# Substitutions in a minibinder against Csm2

The surface this binder covers on the CRISPR system Cms protein Csm2 is mostly helical, with nonpolar side chains lying among charged ones. The binder, 86 residues long, meets it with its second and third helices. All structures and binding outcomes described here come from computation, not measurement.

Target sequence: MPQRQHDDPLAWFPEDLENPEFERLMPENGDIDNFVKQHLRGKIKITQLRKFFDEIVSIERKLDKPDFNLDAELALLIPKVKFARARGLCPEEFVKLISKIQKGVNEDGGNKIEKFKNARKILEAVVAYCKYYGGG

Starting binder: GAEERRAIYRRIIRWLQRLYARLKATGEAPDVALRMIQSIIEGLQSLVEDDTKEKQAVLAEFAALLMGFLSPEDRRKFEELLALLN

Co-folded model of the target and the binder:
Amino acid sequence: MPQRQHDDPLAWFPEDLENPEFERLMPENGDIDNFVKQHLRGKIKITQLRKFFDEIVSIERKLDKPDFNLDAELALLIPKVKFARARGLCPEEFVKLISKIQKGVNEDGGNKIEKFKNARKILEAVVAYCKYYGGG
Amino acid sequence: GAEERRAIYRRIIRWLQRLYARLKATGEAPDVALRMIQSIIEGLQSLVEDDTKEKQAVLAEFAALLMGFLSPEDRRKFEELLALLN
């Protein structure tokens, strides 16, 4: 059997990053707040979160460059976050979040740039909730 | 033993530092490949400090990604260096 939905800490992550349903994700006691409270608070330092957020912002600033390879840039995030996990710097749920971003943006169909920008907004909210709870 | 593996990690670090400098100076590699090289160097430095199977496995994934950006000559040399760890 496939994994049951409530066994997946990222079940809330949008299946369609072009239409992420921000009204469900963003509010207090919404999906992102609950994810941070349950899985990230106390398990990842804000400096580690900022490294990944800054990487995403850097990618966003390069989107209009003619030689820019979004697929390669996102693929690089995966070993980076896995290595942070191997060093004990983040929980597995954060690895899954970064993986969902990479896979969701790379999914066939739709506007990759819009998907990426919405993924950035999701990660920004994750950072904001982590800072709210004491910055980890 | 452990000292011999650390020496091999340091040898690979030195080679990667030279590769980074050459590729940056010649403009032969995209920026993402240069950043992969820097990340692998950091990973190897972490292995020198604390060598674990988890870190080794992830570093192998990083190395595989980098190889897609290397010339055949650079790829062969990188593979030879990595093989010293087997």

Each mutant is built from the incumbent, the best design so far, and compared with it. A substitution is carried forward only if its mutant becomes the new incumbent.

## K55A

Binder K55, on helix 3, rests against target F83 and R87. With alanine in its place, predicted affinity decreases. The mutant has no reliable modelled pose, so its contacts are unknown. Lysine's long hydrocarbon stem may supply packing that a methyl group cannot.

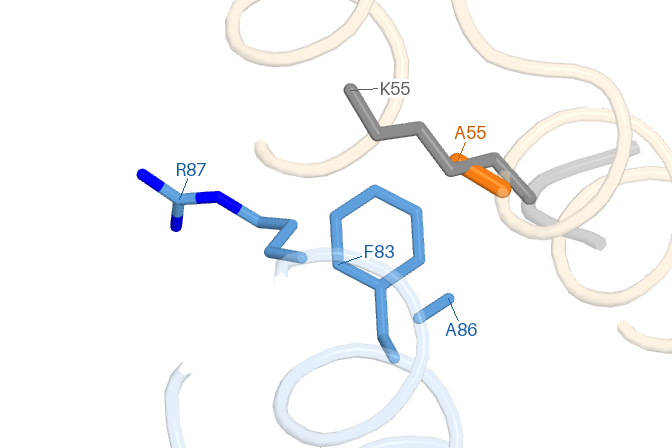
K55A beside target F83, A86 and R87, with the old side chain gray, the new one orange and target residues blue. In every panel, a dashed line is a polar contact in that particular model; the text counts only contacts that most of the models share.

## V32I/G43K

On binder helix 2, V32 touches target A72 and E73, while G43 only grazes target F83. Predicted affinity decreases sharply for the pair, and no dependable pose emerges. A long, charged lysine might fit poorly beside the F83 ring, but this mutant cannot separate the two substitutions.

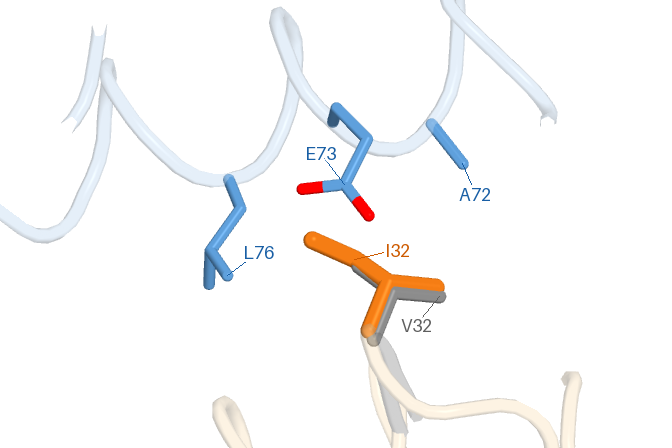
V32I, overlaid on the incumbent's pose, with target A72, E73 and L76.

## E54D

Binder E54 lies on helix 3, just within reach of target A86. Shortening it to aspartate decreases predicted affinity and leaves the pose uncertain. So faint a contact explains little, though aspartate's weaker tendency to form helices could contribute.

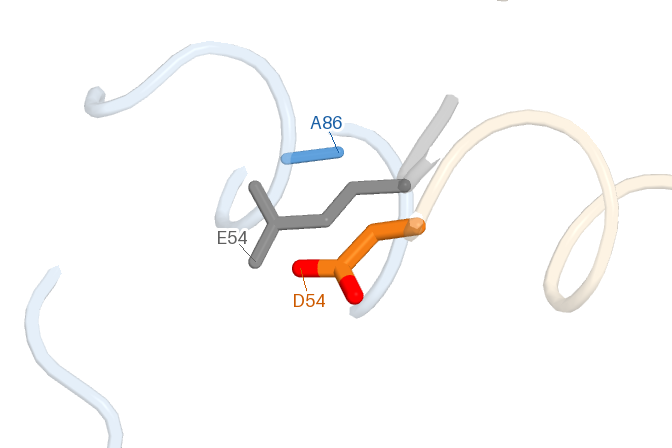
E54D next to target A86.

## L65Q

Farther along helix 3, binder L65 sits against target P79. Glutamine here brings a decrease in predicted affinity, with no trustworthy pose to inspect. Proline's nonpolar ring offers an amide no hydrogen-bond partner, so it probably suits leucine better.

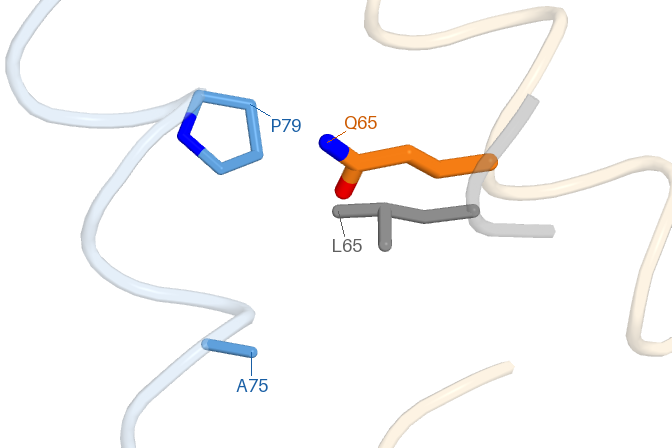
L65Q with target A75 and P79.

## V32E/V58M

Binder V32 contacts target A72 and E73, and binder V58, on helix 3, nestles among target P79, K82 and F83. Together these substitutions cause a large decrease in predicted affinity. The pose is unresolved. Glutamate could repel target E73, or methionine could crowd the valine's site, and neither can be blamed alone.

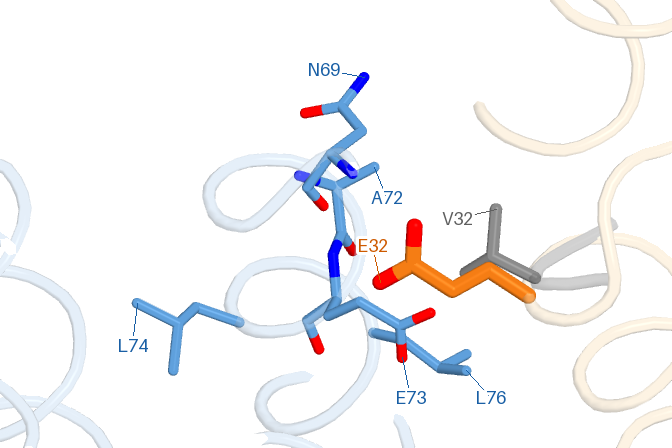
V32E, placed on the incumbent's pose, near target N69, A72, E73 and L76.

## V32I/S39F

Binder V32 again starts against target A72 and E73, and binder S39, two turns along helix 2, only brushes target K80. Predicted affinity increases, and this mutant becomes the incumbent.

I32 keeps both contacts and adds target L76, while F39 lies against target K80 and F83. Elsewhere, binder L59 reaches F83 and binder F62 leaves K80. Binder D31 loses both its salt bridge with target K62 and its unfavorable proximity to target E73. Added nonpolar packing plausibly accounts for the gain, though each substitution's share is unknown.

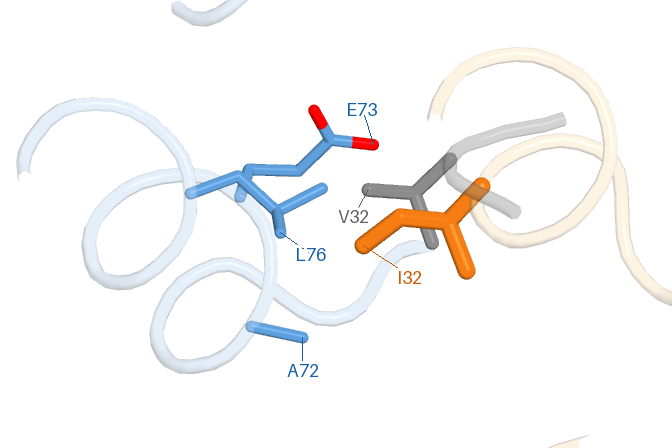
V32I with target A72, E73 and L76.

## I32V

Binder I32, touching target A72, E73 and L76, returns to valine while F39 stays. The result is a decrease in predicted affinity. Valine retains only L76. This isolates position 32: with F39 present, isoleucine's extra carbon helps, probably by spanning the patch more fully.

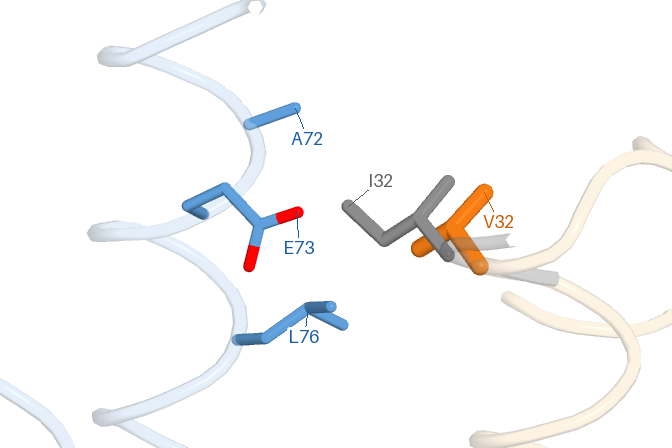
I32V beside target A72, E73 and L76.

## M36L

Binder M36, on helix 2, leans on target L76. Although leucine is similar in size and also nonpolar, predicted affinity decreases steeply. L36 still touches L76, so the contacts do not explain the result. Perhaps unbranched, flexible methionine adopts a shape that leucine cannot.

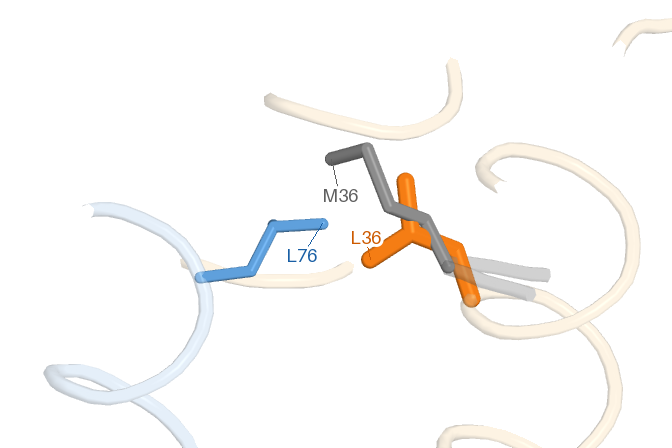
M36L against target L76.

## I32Y

Tyrosine replaces binder I32 at the patch formed by target A72, E73 and L76. A large decrease in predicted affinity follows. Y32 keeps A72 and L76 but loses E73, and binder V58 comes away from target P79. The ring may be too bulky, disturbing the fit of the neighboring helix.

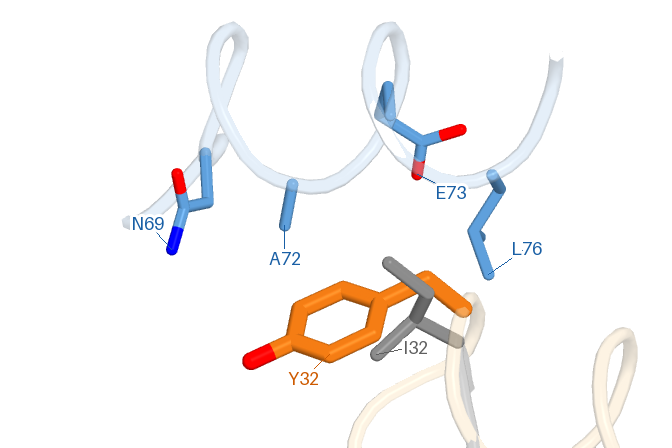
Target N69, A72, E73 and L76 around I32Y.

## G43V

Binder G43 has no side chain and makes only glancing contact with target F83. With valine there, predicted affinity increases substantially, making this the new incumbent.

V43 packs against F83, as binder E42 now does, while binder K55 and L59 lose that contact. Binder E61 gains packing with target K82, binder F62 regains target K80, and binder I32 slips off target L76. Valine likely fills a gap beside the aromatic ring, and replacing glycine may also steady the helix.

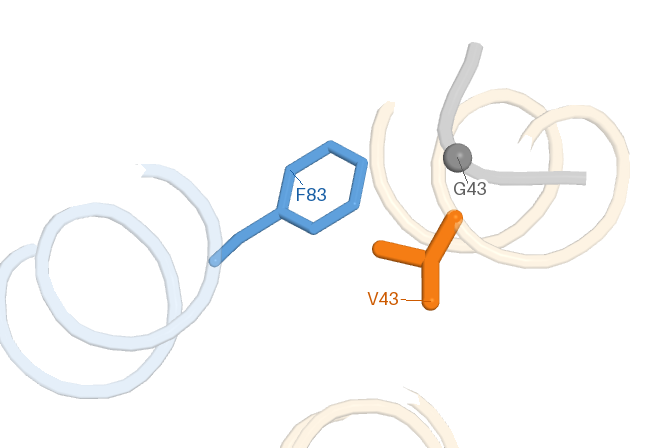
G43V beside target F83.

## S46I

One turn farther along helix 2, binder S46 also touches target F83. Isoleucine decreases predicted affinity. I46 reaches both F83 and target R87, binder I32 and K55 recover their contacts with target L76 and F83 respectively, and binder E42 loses F83. These mostly added contacts leave the decrease unexplained, although a larger side chain might crowd the ring.

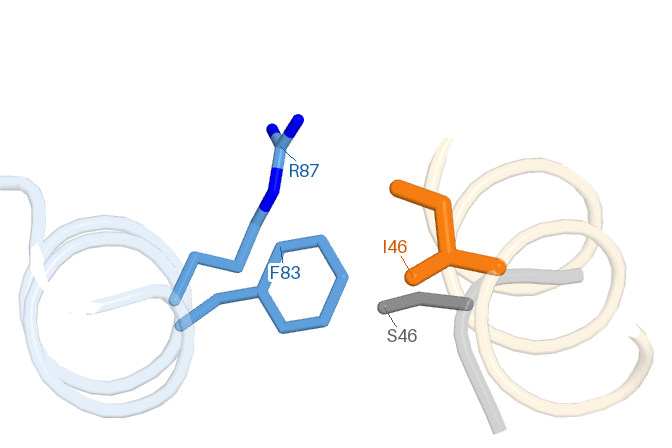
S46I with target F83 and R87.

## I8T

Binder I8 belongs to helix 1 and has no persistent contact with the target. Predicted affinity is essentially unchanged with threonine, so the incumbent stays. T8 makes no lasting contact either, as fits a position outside the interface. Binder L65 picks up target A75 without evident benefit.

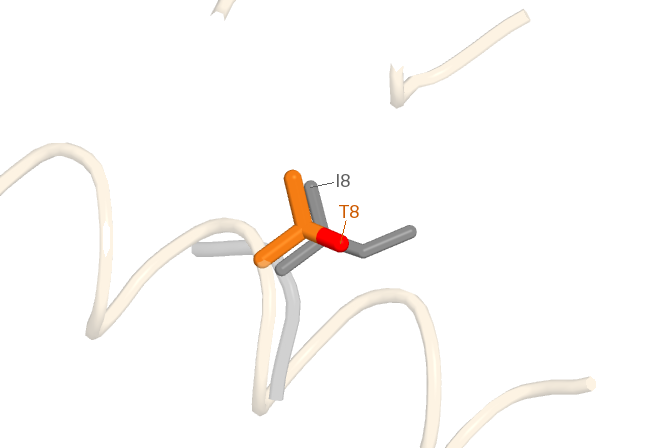
I8T, with no target residue near enough to draw.

## V43I

Binder V43, seated against target F83, grows by one carbon. Predicted affinity decreases. I43 still contacts F83, and binder I32 regains target L76, so no lost contact accounts for this. The space beside the ring seems large enough for valine but tight for anything longer.

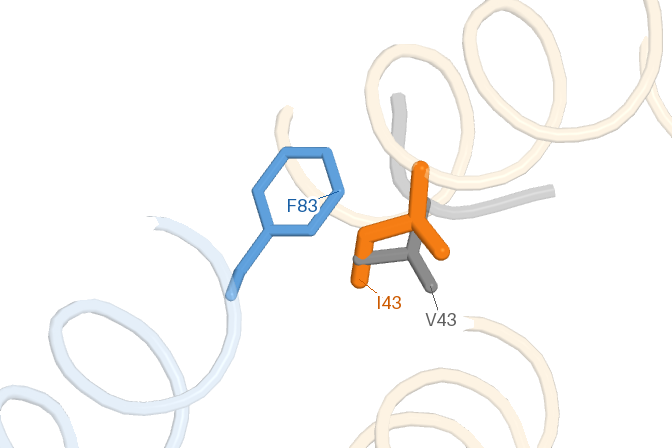
V43I next to target F83.

## I32F

In the incumbent, binder I32 touches target A72 and E73. Substituting phenylalanine decreases predicted affinity markedly. F32 contacts both residues plus target L76, and binder D31 recovers its salt bridge with target K62, but binder L65 loses target P79. As with tyrosine, helix 3 gives up a P79 contact, suggesting that the trouble is the ring's bulk and not tyrosine's hydroxyl.

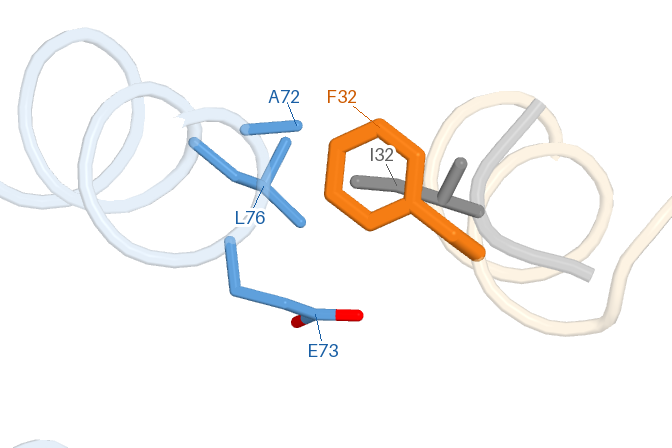
I32F among target A72, E73 and L76.

## E61K

Binder E61, on helix 3, lies along target K82 and forms a salt bridge with it. When the charge is reversed, predicted affinity decreases greatly. K61 holds no stable contact with the target. The likely cause is the loss of an attractive ion pair, compounded by repulsion between two lysines.

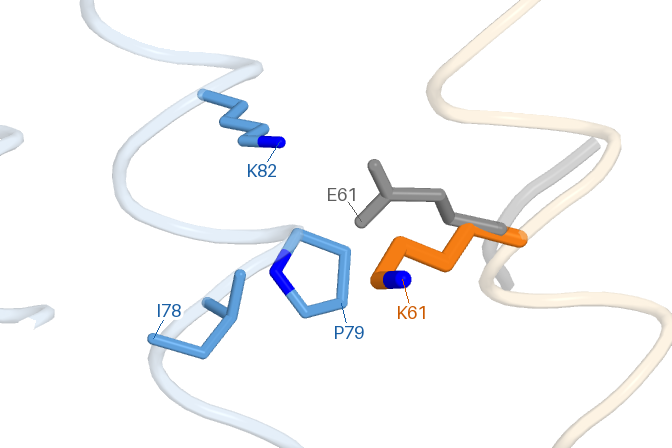
E61K near target I78, P79 and K82.

## F62H

Binder F62 stretches from helix 3 across target L76, P79 and K80. Histidine produces a large decrease in predicted affinity. H62 retains only P79, while binder I32 gains target L76 and binder F39 gains P79. Burying histidine's polar nitrogens against a largely nonpolar surface is a plausible cost.

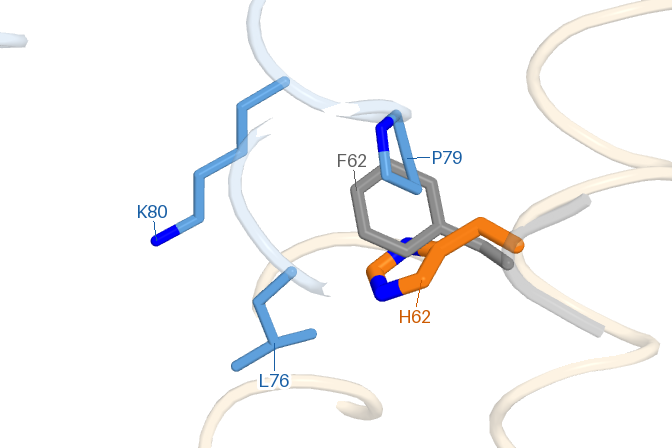
F62H with target L76, P79 and K80.

## L65E

Binder L65 contacts both target L76 and P79 in the incumbent. With glutamate, predicted affinity decreases sharply. E65 makes no consistent target contact, and binder F62 loses target K80, although binder I32 gains L76 and binder F39 gains P79. Taken with the glutamine mutant, this suggests the site needs a hydrophobic side chain.

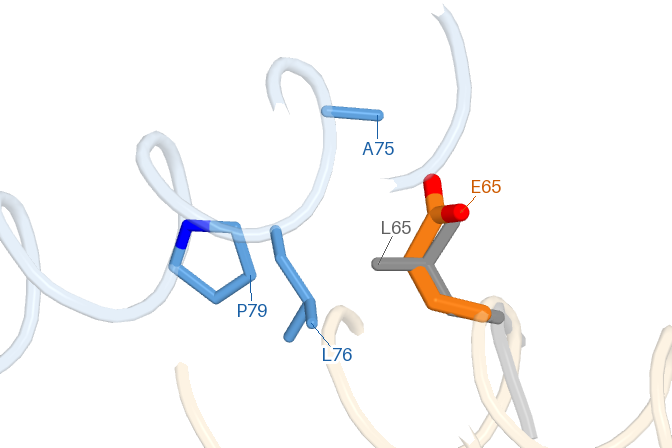
L65E beside target A75, L76 and P79.

## F62V

Valine replaces binder F62, which spans target L76, P79 and K80. Predicted affinity increases, and the mutant takes over as incumbent.

V62 touches only P79. Binder I32 gains target L76, binder F39 gains P79, and binder K55 returns to target F83. Histidine gave nearly the same contacts with the opposite outcome, so contacts alone cannot explain the difference. A compact side chain may let its neighbors settle closer, with a benefit only if it is also nonpolar.

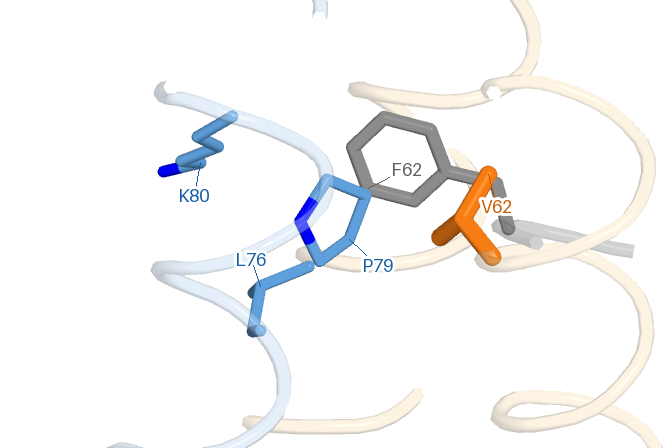
F62V with target L76, P79 and K80.

## R35K

Binder R35, on helix 2, forms salt bridges with target E55 and E73 and lies near the like-charged target K62. Lysine leaves predicted affinity about the same, and the incumbent is retained. K35 keeps both bridges and the same proximity to K62, suggesting that either basic side chain can serve.

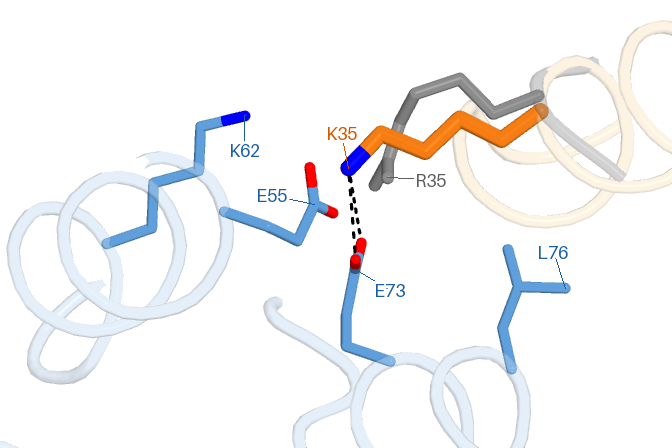
R35K among target E55, K62, E73 and L76.

## The resulting binder

The best design overall carries V32I/S39F/G43V/F62V. Its predicted affinity is much higher than that of the starting binder, and its interface is modelled with confidence.

Final binder: GAEERRAIYRRIIRWLQRLYARLKATGEAPDIALRMIQFIIEVLQSLVEDDTKEKQAVLAEVAALLMGFLSPEDRRKFEELLALLN

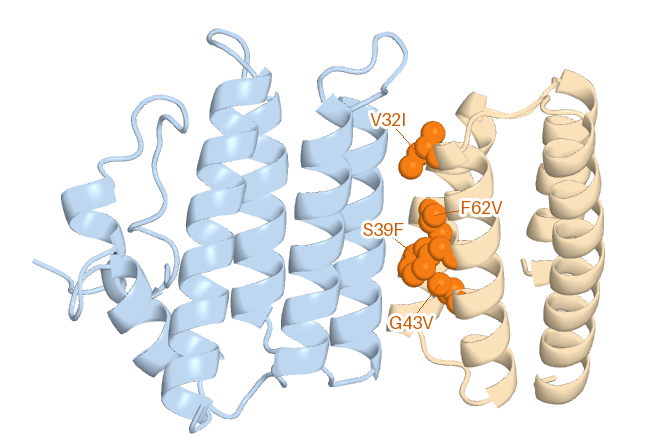
The final complex, with the target pale blue, the binder pale orange and side chains that differ from the start as orange spheres.

## What Csm2 wants from a binder

The predictions favor closely fitted nonpolar side chains along target L76, P79 and F83. At the L76 end, binder position 32 does best with isoleucine and position 36 prefers methionine to leucine. Target P79 is covered by binder F39, V58, V62 and L65, with valine favored at 62 and leucine at 65. Around target F83, valine at binder 43 gives the largest-scale improvement seen for a single substitution, and S46 and K55 are worth keeping, as is E54 beside target A86. Binder F39 and V58 also touch F83, but their individual contributions are not isolated.

The charged contacts call for complementary partners: glutamate at binder 61 for target K82, and arginine or lysine at binder 35 for target E55 and E73.

In the binder, the predictions argue against aromatic rings at 32, isoleucine at 43 or 46, histidine at 62, polar or charged side chains at 65, and lysine at 61. Across this surface they favor matching size and polarity over simply adding contacts.